Mutational analysis of a nanobody designed against an ankyrin repeat protein

A phenylalanine on one of the target's helices is the most distinctive residue of this site, surrounded in the starting model by aromatic and aliphatic side chains from both the framework and CDR3 of the binder. The target is an ankyrin repeat domain-containing protein from the Bacteroidota/Chlorobiota group, and the binder is a 116-residue nanobody (VHH). Every structure and binding effect described here is predicted by computation rather than measured.

Target sequence: MKKIIFTLLILISGFLKAQNTAVFEAARTNDLKTIENFIKEGNDINLLNSSGYSLLILSVYNNNYEVASYLISQKANLDIQDSSGNSALMGACFKGYSSLVELLLIHKASPDLVNYNKANALFFAATFGQVKCVEILLKYKINTHQKDIFGKTALDYALNQENDSIVSLLK

Starting nanobody: QVQLQESGGGLVQAGGSLRLSCAASGNISSNYDMGWYRQAPGKEREFVAGIFDGETEYADSVKGRFTISRDNAKNTVYLQMNSLKPEDTAVYYCAAFNLKLVMAYWGQGTQVTVSS

Co-folded model of the target and the binder:
Amino acid sequence: MKKIIFTLLILISGFLKAQNTAVFEAARTNDLKTIENFIKEGNDINLLNSSGYSLLILSVYNNNYEVASYLISQKANLDIQDSSGNSALMGACFKGYSSLVELLLIHKASPDLVNYNKANALFFAATFGQVKCVEILLKYKINTHQKDIFGKTALDYALNQENDSIVSLLK
Amino acid sequence: QVQLQESGGGLVQAGGSLRLSCAASGNISSNYDMGWYRQAPGKEREFVAGIFDGETEYADSVKGRFTISRDNAKNTVYLQMNSLKPEDTAVYYCAAFNLKLVMAYWGQGTQVTVSS
């Protein structure tokens, strides 16, 4: 009897791990049906993979607007931070996914969240030259005076990179 | 200081292929992610492809046509570009970045021109 119960627990653990791998891949590949089924089965919407990525983070990092919008409608935590302290908002800014930046901010993702080096989303938009994301972040009153661990602001990095459009926006 | 040198750009007809290379030199650590951005005249620099924690990511406009790969022993990243379209015409920039520190190093860029 104990061997049978132990064997069943091993099989159940393997099945749950396979399901979790599939749902993270669904978030990465915009497979809305798999995401919907996972959530409707009562699973944790804020489940993290081994890198600290949520389903929302993966969907946003891959520009998967439909999955991201669904997860937001189902009350996913918008402010989960990965192993570097990076949020979905920061990743959207890094890659220039301005529609997702606005979607997250409309639904109250925190603009003032900082990663583990005290950089907020504005640092990501400015450093990677994402002018539209900077404009949206300013509309939502991001802290433009935030200093990272080196005492630098997003404007300092835009000046160093000689990005005139972003410098103009942040002056 | 990290220095990045792109190569492999050029003129190609629509439907053709190119392979871009980017060699990194200097004090690059294994902690830097690498990827490609591109910038067409009058447009923002846009993300093309990257390798983050060993996972590949692609812009929607290039999925299924472009493949990014990395040779860590050579500190080199490659972009295989198949089924090229005139809309792929841009300067392609290699980037090395640290998303914890929000730092980016950029190459000089290599021109890709796709004629119809």

Residues are numbered sequentially along each chain, without an antibody numbering scheme. The phenylalanine is target Phe128, which together with Phe94, Phe123, Phe124 and Phe150 presents an aromatic surface to CDR3, while target Lys95 faces CDR2. Each mutant is made from, and compared with, the best design so far, called the parent.

1. The first mutant combines Phe97Leu and Lys100Arg in CDR3. Phe97 rests against target Phe94 and Phe128, while Lys100 touches target Ser84 and forms backbone hydrogen bonds to Asn115 and Asn117. When the pair is introduced into the parent, predicted binding declines sharply, and the starting design is retained. The mutant cannot be placed reliably on the target, so its contacts offer no explanation, and this comparison alone does not separate the two mutations.

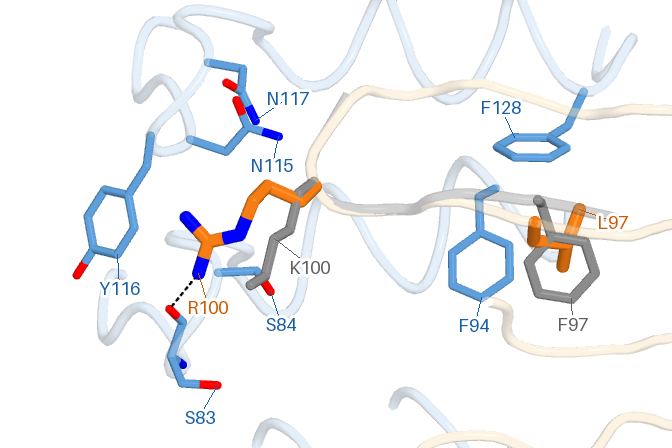
Phe97Leu and Lys100Arg near target Phe94, Phe128, Ser84, Asn115 and Asn117, with old side chains in gray, new ones in orange and target residues in blue. Each close-up shows one of several predicted models, with close polar atoms joined by dashes; the text follows the consensus of the predictions, so the two can differ.

2. Met103Lys replaces a CDR3 methionine that lies against target Phe150. As a result of the mutation, predicted affinity increases, and this mutant becomes the parent. Lys103 keeps the same partner, so the contacts do not explain the gain. Possibly its methylene groups cover the ring as methionine does, while its charged tip is better suited to the surrounding water.

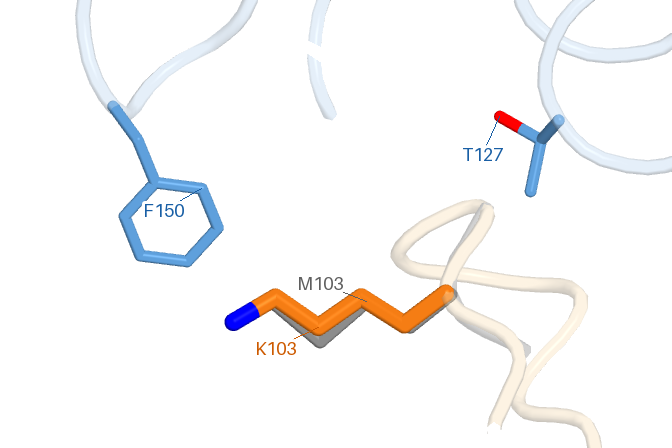
Met103Lys with target Thr127 and Phe150.

3. Leu101Asp and Val102Tyr alter adjacent CDR3 residues. Leu101 contacts target Asn117 and Phe150, and Val102 sits among target Phe123, Phe124 and Thr127. The binder bearing both is predicted to underperform the parent by a wide margin and is set aside. No dependable model of the complex emerges. A carboxylate beside an aromatic face and a large ring in the space of a valine are both plausible liabilities, but neither is tested alone.

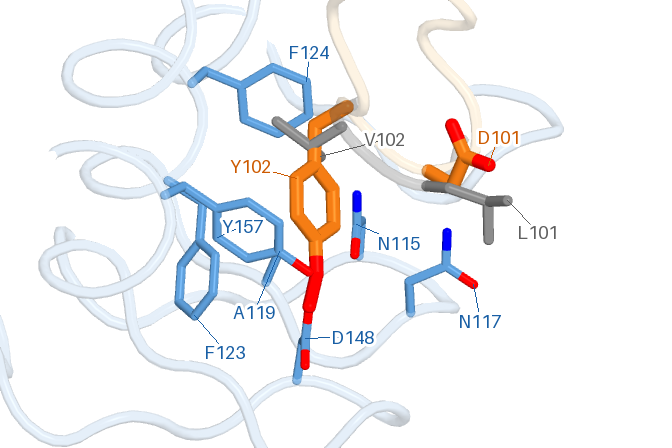
Leu101Asp and Val102Tyr with target Asn115, Asn117, Phe123 and Phe124.

4. Lys100Arg now appears alone, at the CDR3 position that touches target Ser84 and bonds through its backbone to Asn115 and Asn117. When it is introduced into the parent, modelled binding holds steady, and lysine is kept. Arginine reproduces these contacts, as is reasonable for hydrogen bonds made by the main chain. This points to Phe97Leu, alone or in combination with the arginine, as the likelier source of the loss in the first mutant.

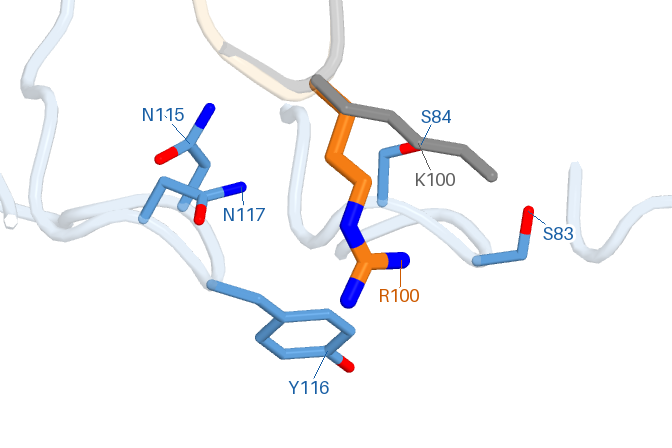
Lys100Arg with target Ser84, Asn115, Tyr116 and Asn117.

5. Ala104Val enlarges a small CDR3 side chain that meets target Phe128. As a result, computed affinity increases, and the mutation is carried forward with Met103Lys. Val104 reaches target Thr127 as well as Phe128, and framework Glu44 gains contact with target Val131. The added methyl groups probably fill space against the helix that alanine leaves empty.

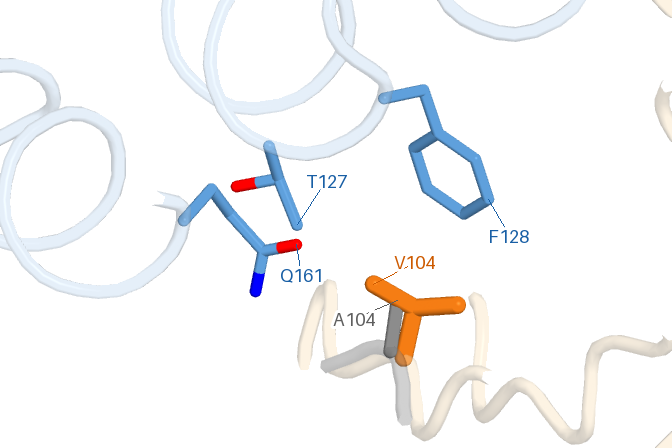
Ala104Val with target Thr127, Phe128 and Gln161.

6. Glu57Asp shortens the CDR2 acid that touches target Asn62 and forms a salt bridge with target Lys95. The binder bearing it is predicted to perform like the parent, which stays in place. Asp57 keeps the salt bridge but no longer reaches Asn62, suggesting that charge matters more here than length.

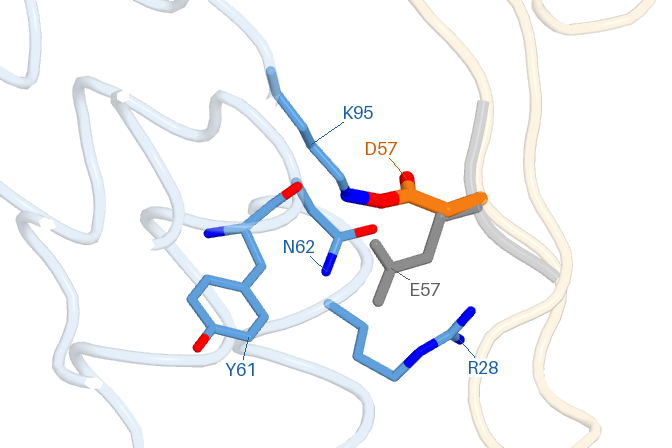
Glu57Asp with target Arg28, Tyr61, Asn62 and Lys95.

7. Tyr58His changes a CDR2 residue that has no persistent contact with the target. When it enters the parent, predicted binding is essentially unchanged, and the mutation is not adopted. Histidine likewise finds no lasting partner, which is probably why exchanging one ring for another matters so little.

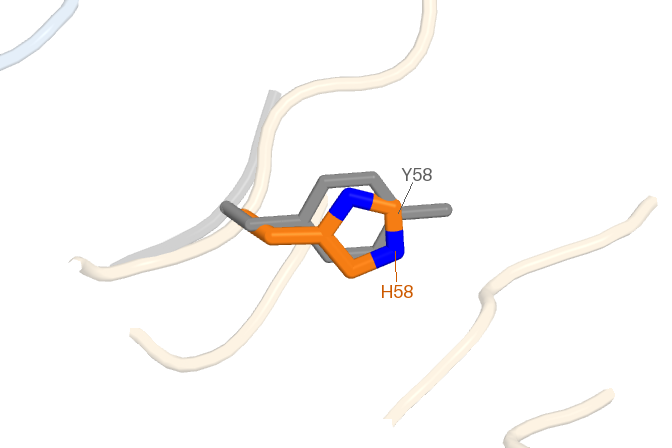
Tyr58His, with no target residue near enough to be drawn.

8. Phe52Ser removes a CDR2 ring that lies against target Phe94 and Lys95. As a result of this mutation, expected affinity decreases, so phenylalanine stays. Ser52 makes no stable contact with the target, although binder Phe97 picks up a contact with Phe94. A small polar side chain presumably cannot cover the target's ring and the hydrocarbon stem of its lysine.

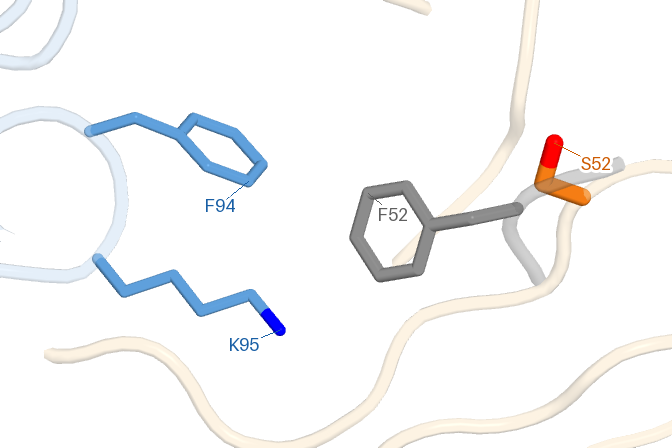
Phe52Ser with target Phe94 and Lys95.

9. Val104Ile adds a carbon to the CDR3 valine seated against target Thr127 and Phe128. The binder bearing isoleucine falls far below the parent in predicted binding, and valine is retained. Ile104 touches the same residues, but framework Arg45 loses its backbone hydrogen bond to target Gln130. Taken together, alanine, valine and isoleucine suggest a space of limited size, which valine fills and isoleucine overfills enough to displace the framework.

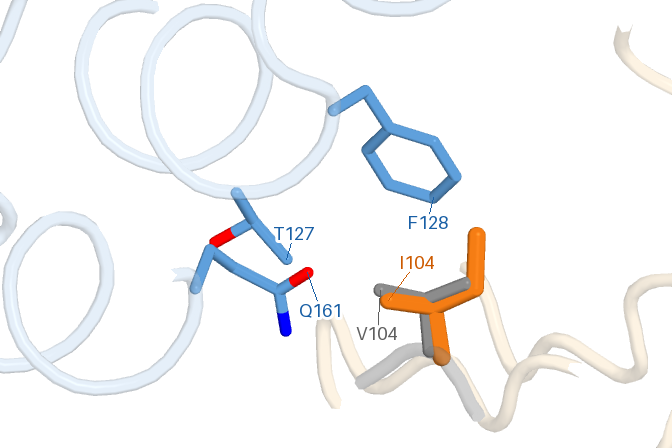
Val104Ile with target Thr127, Phe128 and Gln161.

10. Glu55Thr replaces a CDR2 acid lying alongside target Arg28. When it is introduced, computed binding holds steady, and the parent is unchanged. The shorter, neutral threonine only grazes the arginine. Despite the complementary charges of the original pair, that contact appears to contribute little.

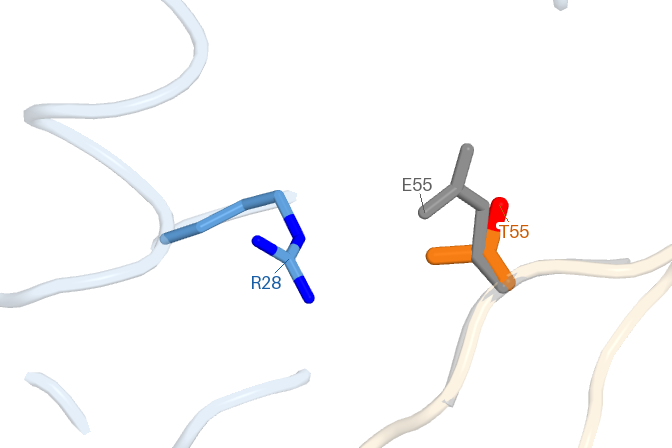
Glu55Thr with target Arg28.

11. Phe97His and Leu99Ile are made together in CDR3. Phe97 contacts target Phe128, while Leu99 lies against target Phe94 and Phe128 and forms a backbone hydrogen bond to Asn86. As a result of the two mutations, predicted affinity decreases steeply, and neither is kept. The bound arrangement is too uncertain for contacts to be assigned. Histidine brings polarity to an aromatic patch and isoleucine moves a branch next to the backbone, and either or both could be responsible.

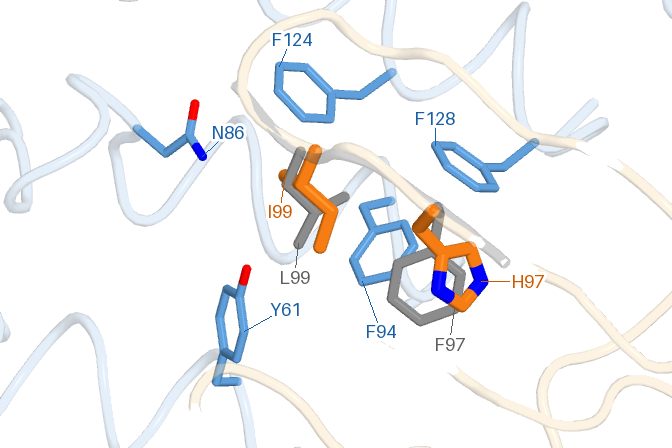
Phe97His and Leu99Ile with target Asn86, Phe94, Phe124 and Phe128.

12. Leu99Tyr puts an aromatic ring in place of the same leucine, which adjoins target Phe94 and Phe128 and bonds through its backbone to Asn86. The binder bearing it is predicted to underperform the parent severely and is discarded. Tyr99 hydrogen-bonds to target Tyr61 and touches Tyr61, Asn86, Phe94 and Phe124, while binder Phe97 gains contact with Phe94. However, position 99 gives up Phe128 and the backbone bond to Asn86, and binder Arg45 loses its bond to target Gln130. The ring seems to make room for itself by shifting the binder, at a cost its new contacts do not repay.

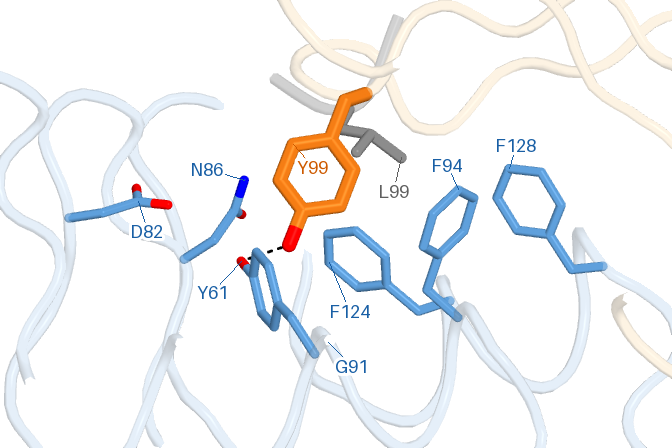
Leu99Tyr with target Tyr61, Asn86, Phe94, Phe124 and Phe128.

13. Leu101Arg places a positive charge where CDR3 meets target Asn117 and Phe150. When it is introduced into the parent, modelled binding stays about the same, and leucine remains. Arg101 keeps the contact with Phe150 but loses that with Asn117. The position is probably open enough for a long side chain to lie on the ring while its charge stays solvated.

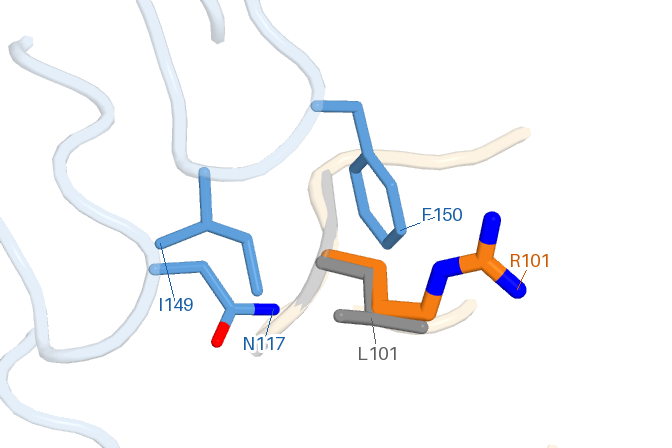
Leu101Arg with target Asn117, Ile149 and Phe150.

14. Glu57Arg reverses the charge of the CDR2 residue that touches target Asn62 and pairs with Lys95. As a result, computed affinity decreases greatly, and glutamate is kept. Arg57 now holds a positive charge close to that of the target lysine, and contacts gained by binder Phe97 and Lys103, with target Phe94 and Phe150 respectively, do not compensate. Since aspartate is tolerated here, the likely cause is the exchange of a salt bridge for repulsion.

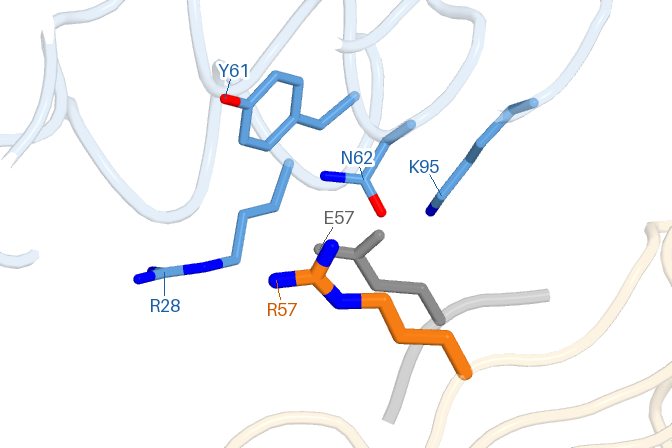
Glu57Arg with target Arg28, Tyr61, Asn62 and Lys95.

15. Phe52Tyr in CDR2 accompanies Leu99Glu in CDR3. Phe52 covers target Phe94 and Lys95, and Leu99 meets target Phe94, Phe128 and, through its backbone, Asn86. The binder bearing both is expected to bind far more weakly than the parent and is not carried forward. No reliable bound structure is obtained. Burying a carboxylate among phenylalanines is a plausible cause, although an effect of the added hydroxyl at position 52 cannot be excluded.

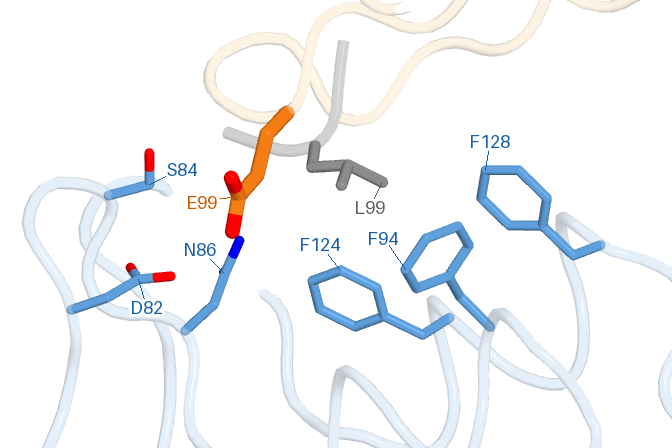
Leu99Glu, with the mutant laid onto the parent's pose, near target Asn86, Phe94, Phe124 and Phe128.

16. Phe97Ile and Leu101Trp remove a ring at one CDR3 position and add one at another. Phe97 rests on target Phe128, and Leu101 on target Asn117 and Phe150. When both are introduced into the parent, predicted binding improves, and this mutant becomes the parent. The new residues keep the same partners, while binder Lys100 leaves target Ser84 to lie against Asn117. The broad indole may cover Phe150 more fully, and isoleucine may fit Phe128 well, but the gain cannot be assigned to either. At least in this combination, position 97 need not be aromatic.

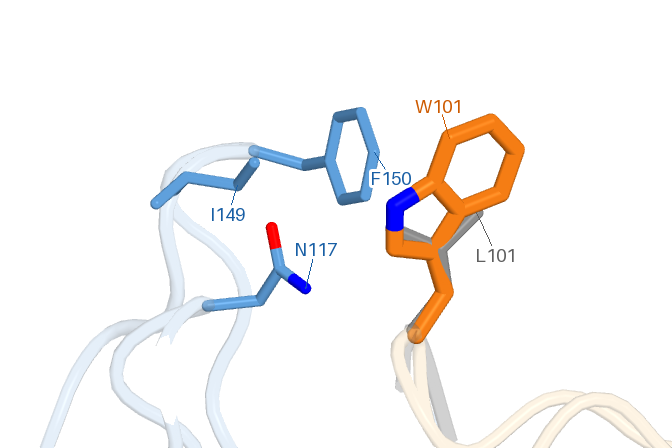
Leu101Trp with target Asn117, Ile149 and Phe150.

17. Val102Ile lengthens the CDR3 side chain lodged among target Phe123, Phe124 and Thr127. As a result of the mutation, predicted affinity decreases sharply, and the parent stands. Ile102 keeps these neighbours, but the loop's other contacts change. Binder Leu99 loses target Phe124, and Lys100 returns to target Ser84, giving up its packing against Asn117 and its backbone hydrogen bond to Asn115. As at position 104, an extra carbon in a confined space appears to disturb interactions elsewhere.

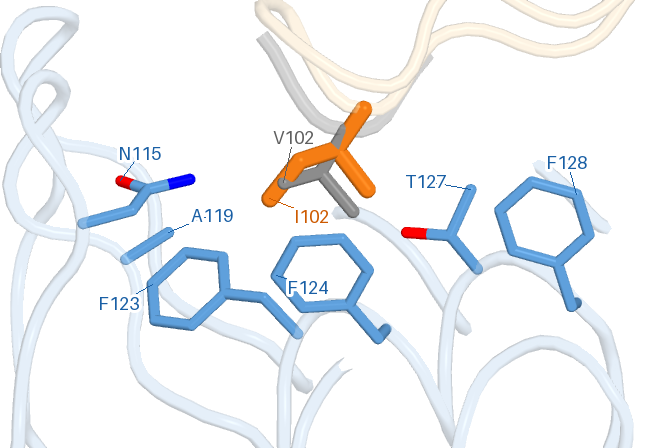
Val102Ile with target Asn115, Phe123, Phe124 and Thr127.

The best design overall is mutant 16, which carries Phe97Ile, Leu101Trp, Met103Lys and Ala104Val, all in CDR3. It is predicted to bind far better than the starting nanobody, and its interface is modelled with confidence.

Final nanobody: QVQLQESGGGLVQAGGSLRLSCAASGNISSNYDMGWYRQAPGKEREFVAGIFDGETEYADSVKGRFTISRDNAKNTVYLQMNSLKPEDTAVYYCAAINLKWVKVYWGQGTQVTVSS

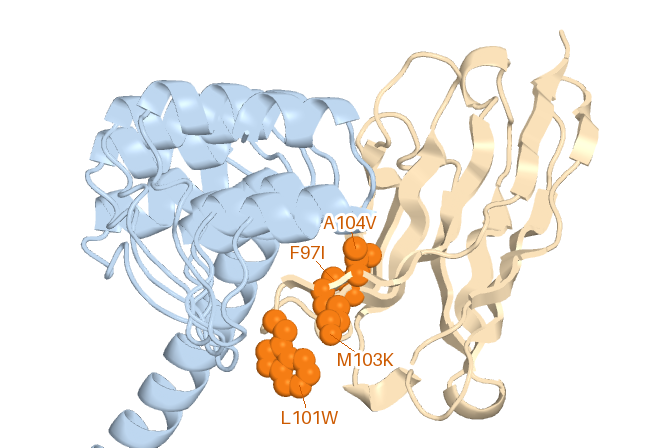
The whole final complex, with the target in pale blue, the binder in pale orange and the side chains that differ from the start as orange spheres.

Against this target, the predictions favor a CDR3 that covers the phenylalanines with closely sized hydrophobic side chains. In the final model, binder Leu99 lies against target Phe94 and Phe124, Val102 against Phe123, Phe124 and Thr127, and Ile97 and Val104 against Phe128. Backbone hydrogen bonds from binder positions 99 and 100 secure the loop to target Asn86, Asn115 and Asn117. There is more freedom near target Phe150, where binder position 101 accepts leucine or arginine, tryptophan is favored jointly with Ile97, and lysine is preferred to methionine at 103. Position 100 takes either lysine or arginine.

In CDR2, the predictions favor phenylalanine at position 52, over target Phe94 and Lys95, and an acid of either length at 57 to pair with that lysine, whereas positions 55 and 58 tolerate the substitutions tried. The framework completes the modelled interface, with hydrogen bonds from binder Tyr37, Glu44, Arg45, Asp60 and Trp106 to target Phe94, Val131, Gln130, Asn63 and Gln161, respectively.

The predictions disfavor a positive charge at binder position 57, a small polar residue at 52, tyrosine at 99 and even the step from valine to isoleucine at 102 or 104. Acids at 99 or 101, and leucine or histidine at 97, are also suspect, although they appear only in double mutants. Above all, the models favor side chains that fill the spaces between the target's rings while leaving the backbone hydrogen bonds intact.